# Side-chain edits in a minibinder against a cupin domain protein

The target was a cupin domain protein from Euryarchaeota, a member of a family known for its small β-barrel fold.

Target sequence: MFFFYDRAEVVEMLPGLTRRTLVSDEKLMICRFDLEKGVEIPGHSHHQDQAGYVVSGRIRLSVDGKNCDLGPGDSYSAPSGAVHSALALERSVVVDTFSPPREDYRNTGD

Starting sequence of the 87-residue minibinder: RRPRTVEEAYNDPEFQRRFEARAKNAAGDDLAREVLRAWVLIEFMFPGEEFDLRSALNYYTIEELERLARRAPDDAALFREEIAKQR

Predicted structure:
């Protein structure tokens, strides 16, 4: 099955943070997040396993108290229950995967 | 059903109910209401998340944190903990 960027619903989560759910199936979800410079996602956790990949920009990631600045091509993992946060040091694009899918992140009609 | 913009969220009746309940002691205090609105927004737009909102408090001065502790008494322990760290 094929998914197209232009068909994803755009959701503004916070000022300067948008989400596009690109892939949404039974076991896996892929979302694109666009972050303006200075946007912070505070520390949080959820039951889904999450892995992310930085497409562009620069993100300060914290996972369970361990910090790292990630640039294009870098990845991170936040296993189920891991507390993680993000700060956009530049305007950034990150692709995150979730398993199981985040049910509230599905596009209308999925 | 789910809002797609911050503006839609702010105008959602459930958001408004949760915000007014949380800000019941902050009438007329623009700083306190802005902080509490942002906190409710985060929780509203990220359902199923457990947030530690303390991680964002280091941006406020001790004076602002003391003001917030008076205007949001249900959350005052969070503000006082951050004040203690800054002193």
């Amino acid at each position: 099955m094929f998914f197209f960027y232009d068909r994803a619903e755009v959701v503004e989560m916070l000022p300067g943070l948008t989400r596009r759910t690109l892939v949404s199936d039974e076991k896996l979800m892929i979302c694109r997040f666009d972050l303006e410079k200075g946007v912070e996602i505070p520390g949080h956790s959820h039951h889904q396993d999450q892995a992310g990949y930085v497409v562009s920009g620069r993100i300060r990631l914290s996972v369970d108290g361990k910090n790292c600045d990630l640039g294009p091509g870098d990845s991170y993992s936040a296993p189920s229950g891991a507390v993680h946060s993000a700060l956009a040091l530049e305007r950034s694009v990150v692709v995150d995967t979730f398993s199981p899918p985040r049910e509230d992140y599905r596009n209308t009609g999925d | 059903r789910r809002p797609r913009t911050v503006e839609e969220a702010y105008n959602d009746p459930e958001f408004q109910r949760r915000f007014e309940a949380r800000a019941k002691n902050a009438a007329g205090d623009d700083l306190a209401r802005e902080v509490l609105r942002a906190w409710v927004l985060i929780e509203f737009m990220f359902p199923g998340e457990e947030f530690d909102l303390r991680s964002a408090l280091n941006y406020y001065t001790i004076e602002e944190l003391e003001r917030l502790a008076r205007r949001a008494p249900d959350d005052a322990a969070l503000f006082r903990e951050e004040i203690a760290k800054q002193r």

The site comprised a strand and adjoining loops from target Glu9 to Leu17, a second stretch from Glu40 to His46, Val83, and several residues between Arg102 and Thr108. All structures and effects on binding described here were computed, not measured in a laboratory. Each variant was compared with the parent sequence, meaning the best design up to that point.

(1) Of the parent sequence and the p.Phe51Tyr variant, the parent was predicted to be the better binder. Binder loop residue Phe51 had rested against target Pro42 and His44, whereas the variant could not be placed reliably. The added hydroxyl may have been hard to accommodate there.

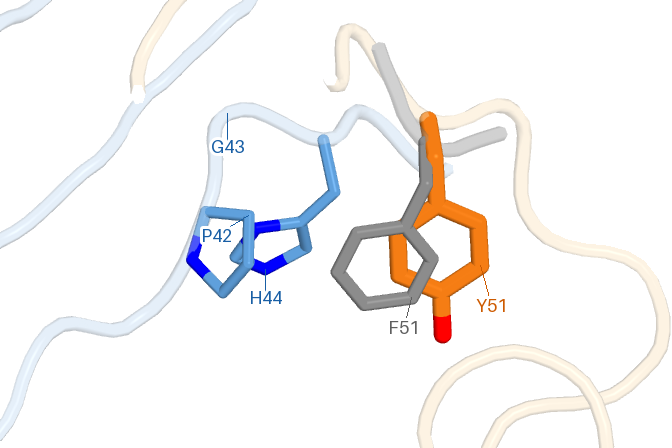
The p.Phe51Tyr edit, with the old side chain in gray, the new one in orange, and target Pro42, Gly43 and His44 in blue. Only one of the repeated predictions is pictured each time, with dashes for its possible hydrogen bonds; the text counts only contacts that most of the models share.

(2) The p.Arg4Ala, p.Phe51Asn form was predicted to grip the target less tightly. Binder loop residue Arg4 had formed a salt bridge with target Glu9 and a hydrogen bond to Thr108. Alanine could supply neither, and asparagine lacked the ring of Phe51. No dependable pose emerged, and either loss may have mattered.

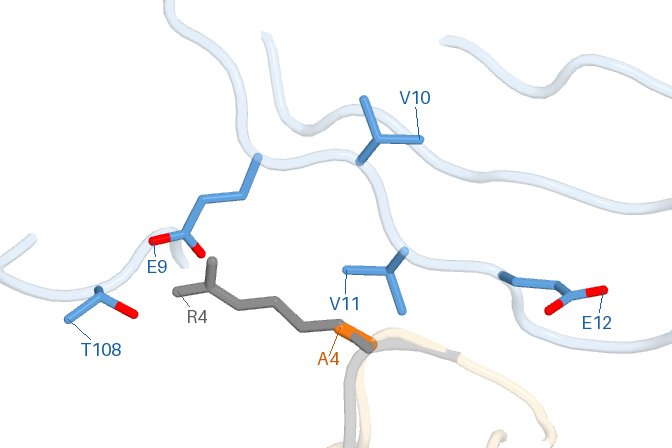
The p.Arg4Ala edit, superimposed on the parent's pose, near target Glu9, Glu12 and Thr108.

(3) Together, p.Glu50Arg and p.Tyr59Lys were expected to improve binding, and both were carried forward. Binder loop position 50 kept its backbone hydrogen bond with target Ser45. Lys59 gave up the tyrosine's contacts with target Glu40, while binder Ala56 gained packing against target Pro42. Added positive charge may have suited this acidic site, although the contacts offered no clear explanation.

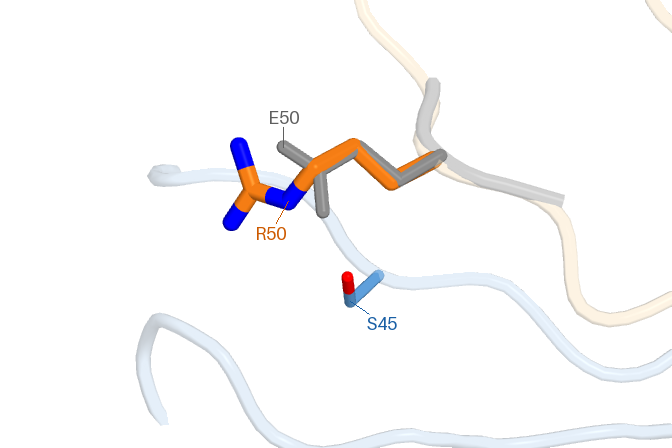
The p.Glu50Arg edit beside target Ser45.

(4) With p.Arg1Lys and p.Phe51Met, the modelled association seemed to improve, and both entered the parent sequence. Binder position 1 made no lasting contact before or after. Methionine preserved the packing against target Pro42 and His44, while binder Phe46 reached target Ile41 and binder Glu49 added contacts with target Arg102 and Tyr105. A flexible side chain may have let the loop settle, but neither edit was tested alone.

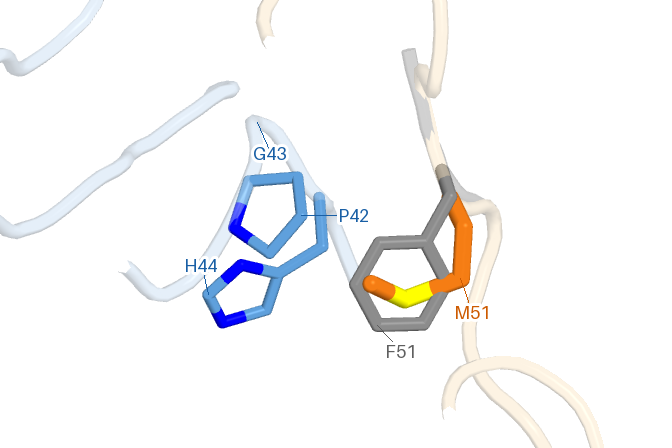
The p.Phe51Met edit beside target Pro42, Gly43 and His44.

(5) Once p.Arg4Glu and p.Ser55Asn were introduced, the computed interaction weakened. Binder Glu4 kept its backbone hydrogen bond with target Glu12, but lost the bond to Thr108 and faced Glu9 with a like charge. This probably outweighed the new hydrogen bonds from Asn55, in the binder's fourth helix, to target Glu40 and Ser85.

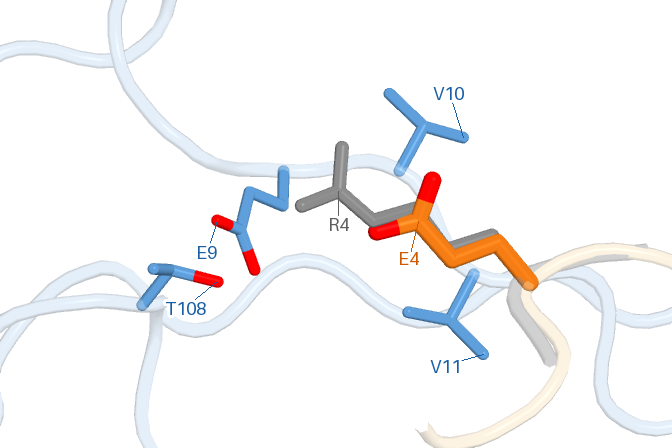
The p.Arg4Glu edit near target Glu9, Val10, Val11 and Thr108.

(6) The binder next received p.Ile42Phe and p.Glu49Ala. The predicted outcome was a large improvement, and both were retained. In the binder's third helix, Ile42 had touched target Leu14 and Pro42, whereas phenylalanine met Pro42 and His44. Binder Ala49 only grazed the target and lost the salt bridge to Arg102, which instead bonded to the backbone of binder Pro47. Binder Met51 left target His44, and binder Asp52 reached target Val83. Aromatic packing against histidine may have helped, but the two edits were not separated.

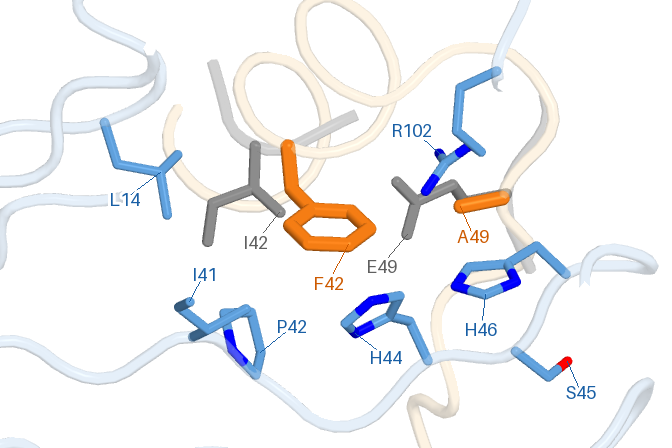
The p.Ile42Phe and p.Glu49Ala edits among target Leu14, Pro42, His44, His46 and Arg102.

(7) Between the parent sequence and the p.Val6Ser, p.Phe46Asp variant, the parent was by far the better predicted binder. In the binder's first helix, Ser6 added a hydrogen bond to target Glu12 but lost valine's packing on Glu12 and Leu14. Binder loop residue Asp46 lost target Leu14 and Ile41, gaining a salt bridge with Arg102 but lying near the negative Asp104. The new polar bonds apparently could not replace nonpolar packing.

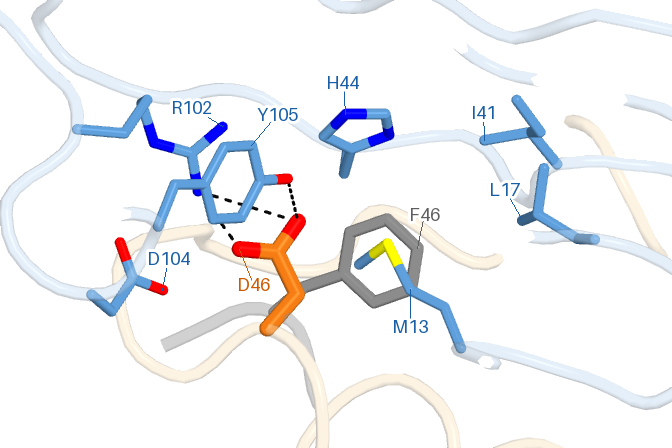
The p.Phe46Asp edit among target Met13, Ile41, Arg102, Asp104 and Tyr105.

(8) The p.Arg4Met, p.Phe46Tyr form was modelled as holding the target far less tightly, and its placement was uncertain. Methionine could not form the salt bridge with target Glu9, and tyrosine added a hydroxyl to a ring that had lain against target Met13, Leu14 and Ile41. Both may have contributed.

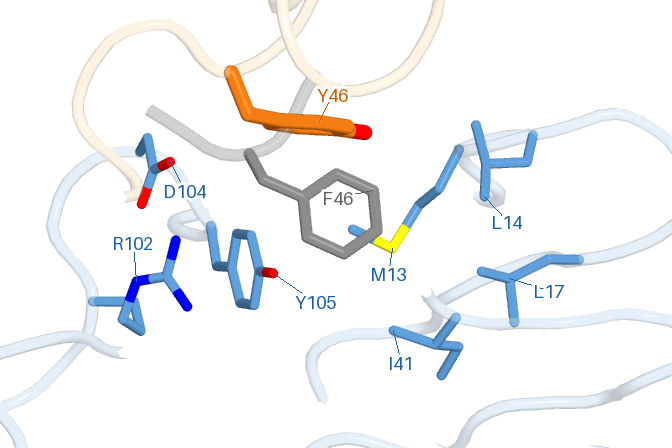
The p.Phe46Tyr edit near target Met13, Leu14, Leu17 and Ile41.

(9) The pair p.Arg4Leu and p.Ala49Met was expected to weaken binding greatly. Leucine removed the charge facing target Glu9, while methionine added bulk where alanine had skimmed target His44, His46 and Arg102. Without a trustworthy pose, any crowding there remained conjecture.

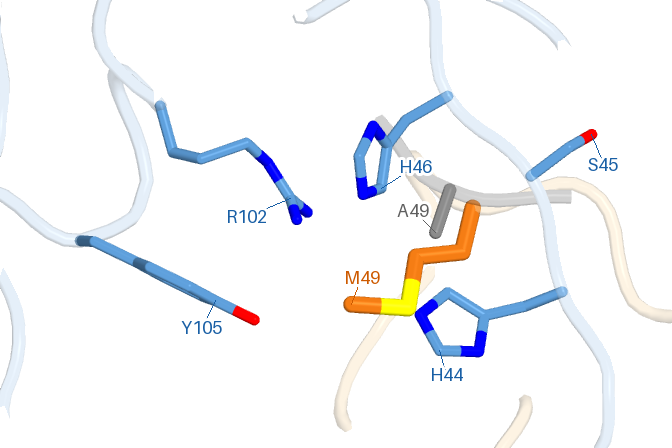
The p.Ala49Met edit near target His44, His46, Arg102 and Tyr105.

(10) With p.Phe46Ile and p.Asp52Gln, the predicted association seemed to deteriorate sharply, leaving no well-defined complex. Binder loop residue Asp52 had made a backbone hydrogen bond with target Gly43 and nestled against Gly43 and Val83. Glutamine may have disturbed that fit, or branched isoleucine may have covered target Met13 and Leu14 less well than a flat ring.

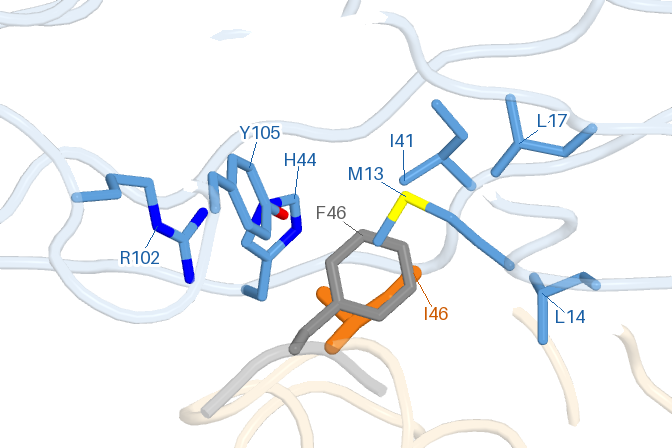
The p.Phe46Ile edit near target Met13, Leu14, Ile41 and His44.

(11) Once p.Arg4Leu was introduced alone, the computed interaction weakened greatly. Binder position 4 lost both its salt bridge with target Glu9 and its backbone pairing with Glu12, which leucine merely brushed. New contacts from binder Pro3 to target Val11 and binder Gly48 to target Asp104 did not compensate. Arginine probably anchored this loop to the target strand, and its loss could have sufficed to explain variant 9.

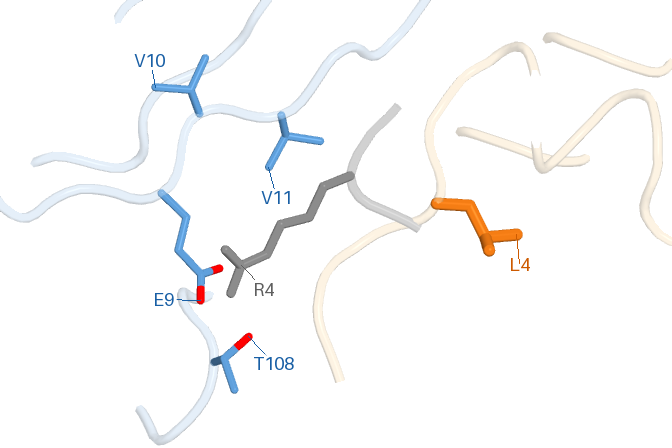
The p.Arg4Leu edit near target Glu9, Val10, Val11 and Thr108.

(12) The edits p.Phe46Tyr and p.Pro47Lys were made together. The predicted result was a decline in binding. Binder Tyr46 kept the ring's contacts and added target His44. Lys47 still lay against target Asp104 but lost the backbone hydrogen bond to Arg102. Removing proline may have loosened the binder loop, although a cost from the hydroxyl could not be excluded.

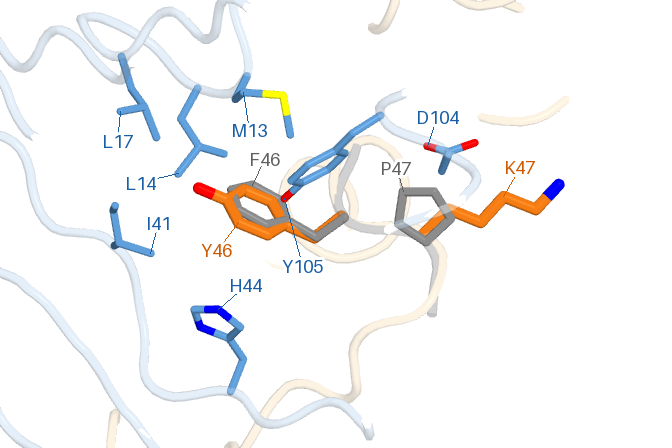
The p.Phe46Tyr and p.Pro47Lys edits among target Met13, Leu14, Ile41, His44 and Asp104.

(13) Of the parent sequence and the p.Phe46Asp, p.Asp52Ala variant, the parent was predicted to bind much better. The variant had no reliable pose. Aspartate probably suited the nonpolar patch at target Met13 and Leu14 poorly, and alanine may have reduced packing against target Val83.

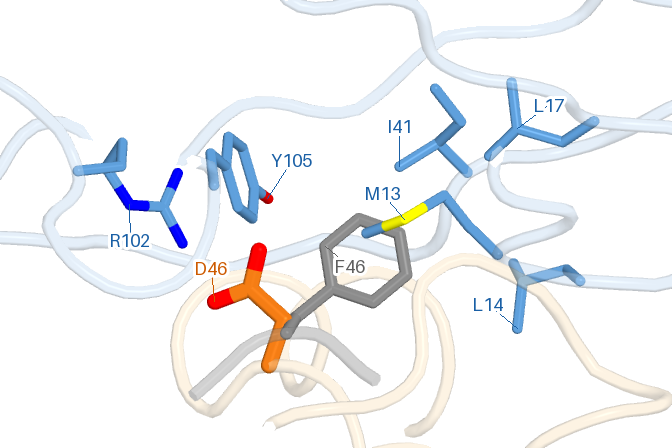
The p.Phe46Asp edit, superimposed on the parent's pose, near target Met13, Leu14, Ile41 and Arg102.

(14) The p.Leu41Lys, p.Asp52Asn form was predicted to grip the target far more weakly and could not be positioned with confidence. Leu41, in the binder's third helix, had packed against target Leu14, an unlikely partner for charged lysine. Asparagine kept aspartate's size but not its charge, and its share in the result was unknown.

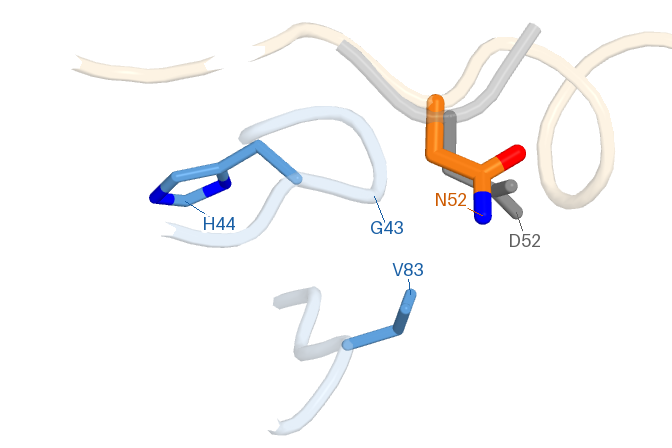
The p.Asp52Asn edit beside target Gly43, His44 and Val83.

(15) The edit p.Met51Phe was expected to improve binding and was carried forward. Both side chains rested on target Pro42, but binder Phe42 now also reached target Leu14, and binder Ala49 settled against target His44, although binder Pro47 lost its bond to target Arg102. Since the opposite edit had accompanied a gain in variant 4, the preference here may have depended on the neighbors at binder positions 42 and 49.

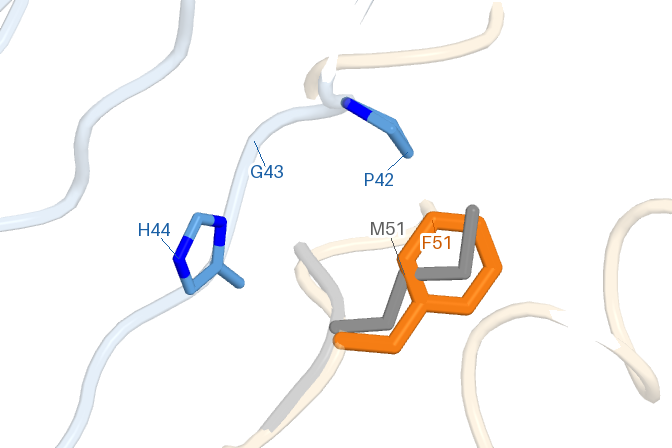
The p.Met51Phe edit beside target Pro42, Gly43 and His44.

(16) With p.Phe42Gly and p.Arg50Met, the modelled association seemed to worsen greatly, and no credible pose remained. Glycine removed a ring spanning target Leu14, Pro42 and His44 and may have destabilized the binder helix. This appeared the likelier cause, since binder Arg50 had held target Ser45 through its backbone, but neither edit was isolated.

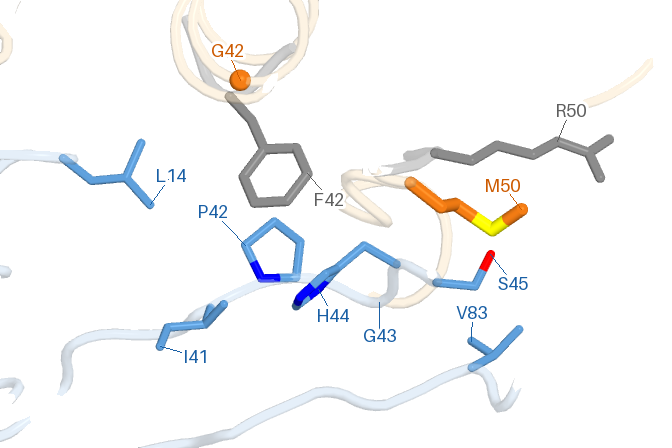
The p.Phe42Gly and p.Arg50Met edits, superimposed on the parent's pose, near target Leu14, Pro42, His44 and Ser45.

The best design overall was variant 15, which was predicted to bind far better than the start. It differed from the start by p.Arg1Lys, p.Ile42Phe, p.Glu49Ala, p.Glu50Arg and p.Tyr59Lys.

Final sequence: KRPRTVEEAYNDPEFQRRFEARAKNAAGDDLAREVLRAWVLFEFMFPGARFDLRSALNKYTIEELERLARRAPDDAALFREEIAKQR

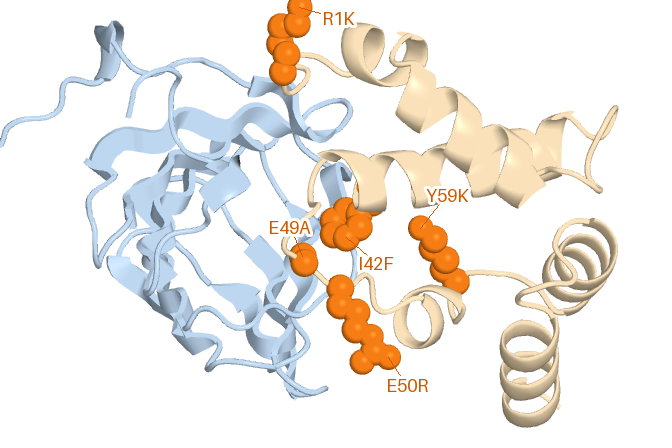
The final complex, with the target in pale blue, the binder in pale orange, and side chains differing from the start as orange spheres.

For this target, the predictions favored arginine at binder position 4, opposite target Glu9, and nonpolar cover for target Met13 and Leu14 from binder Val6, Leu41, Met45 and Phe46. Around target Pro42 and His44, they favored phenylalanines at binder positions 42 and 51 in combination with a small Ala49. The preferred binder loop retained Pro47 and used the backbones of Arg50 and Asp52 to pair with target Ser45 and Gly43, while binder Lys59 formed a salt bridge with target Glu40 in the final model. The clearest edits to avoid were replacing binder Arg4 and, at least in the starting design, placing tyrosine at position 51. Paired edits also argued against charges on the nonpolar patch and against losing binder Phe42, Phe46 or Asp52.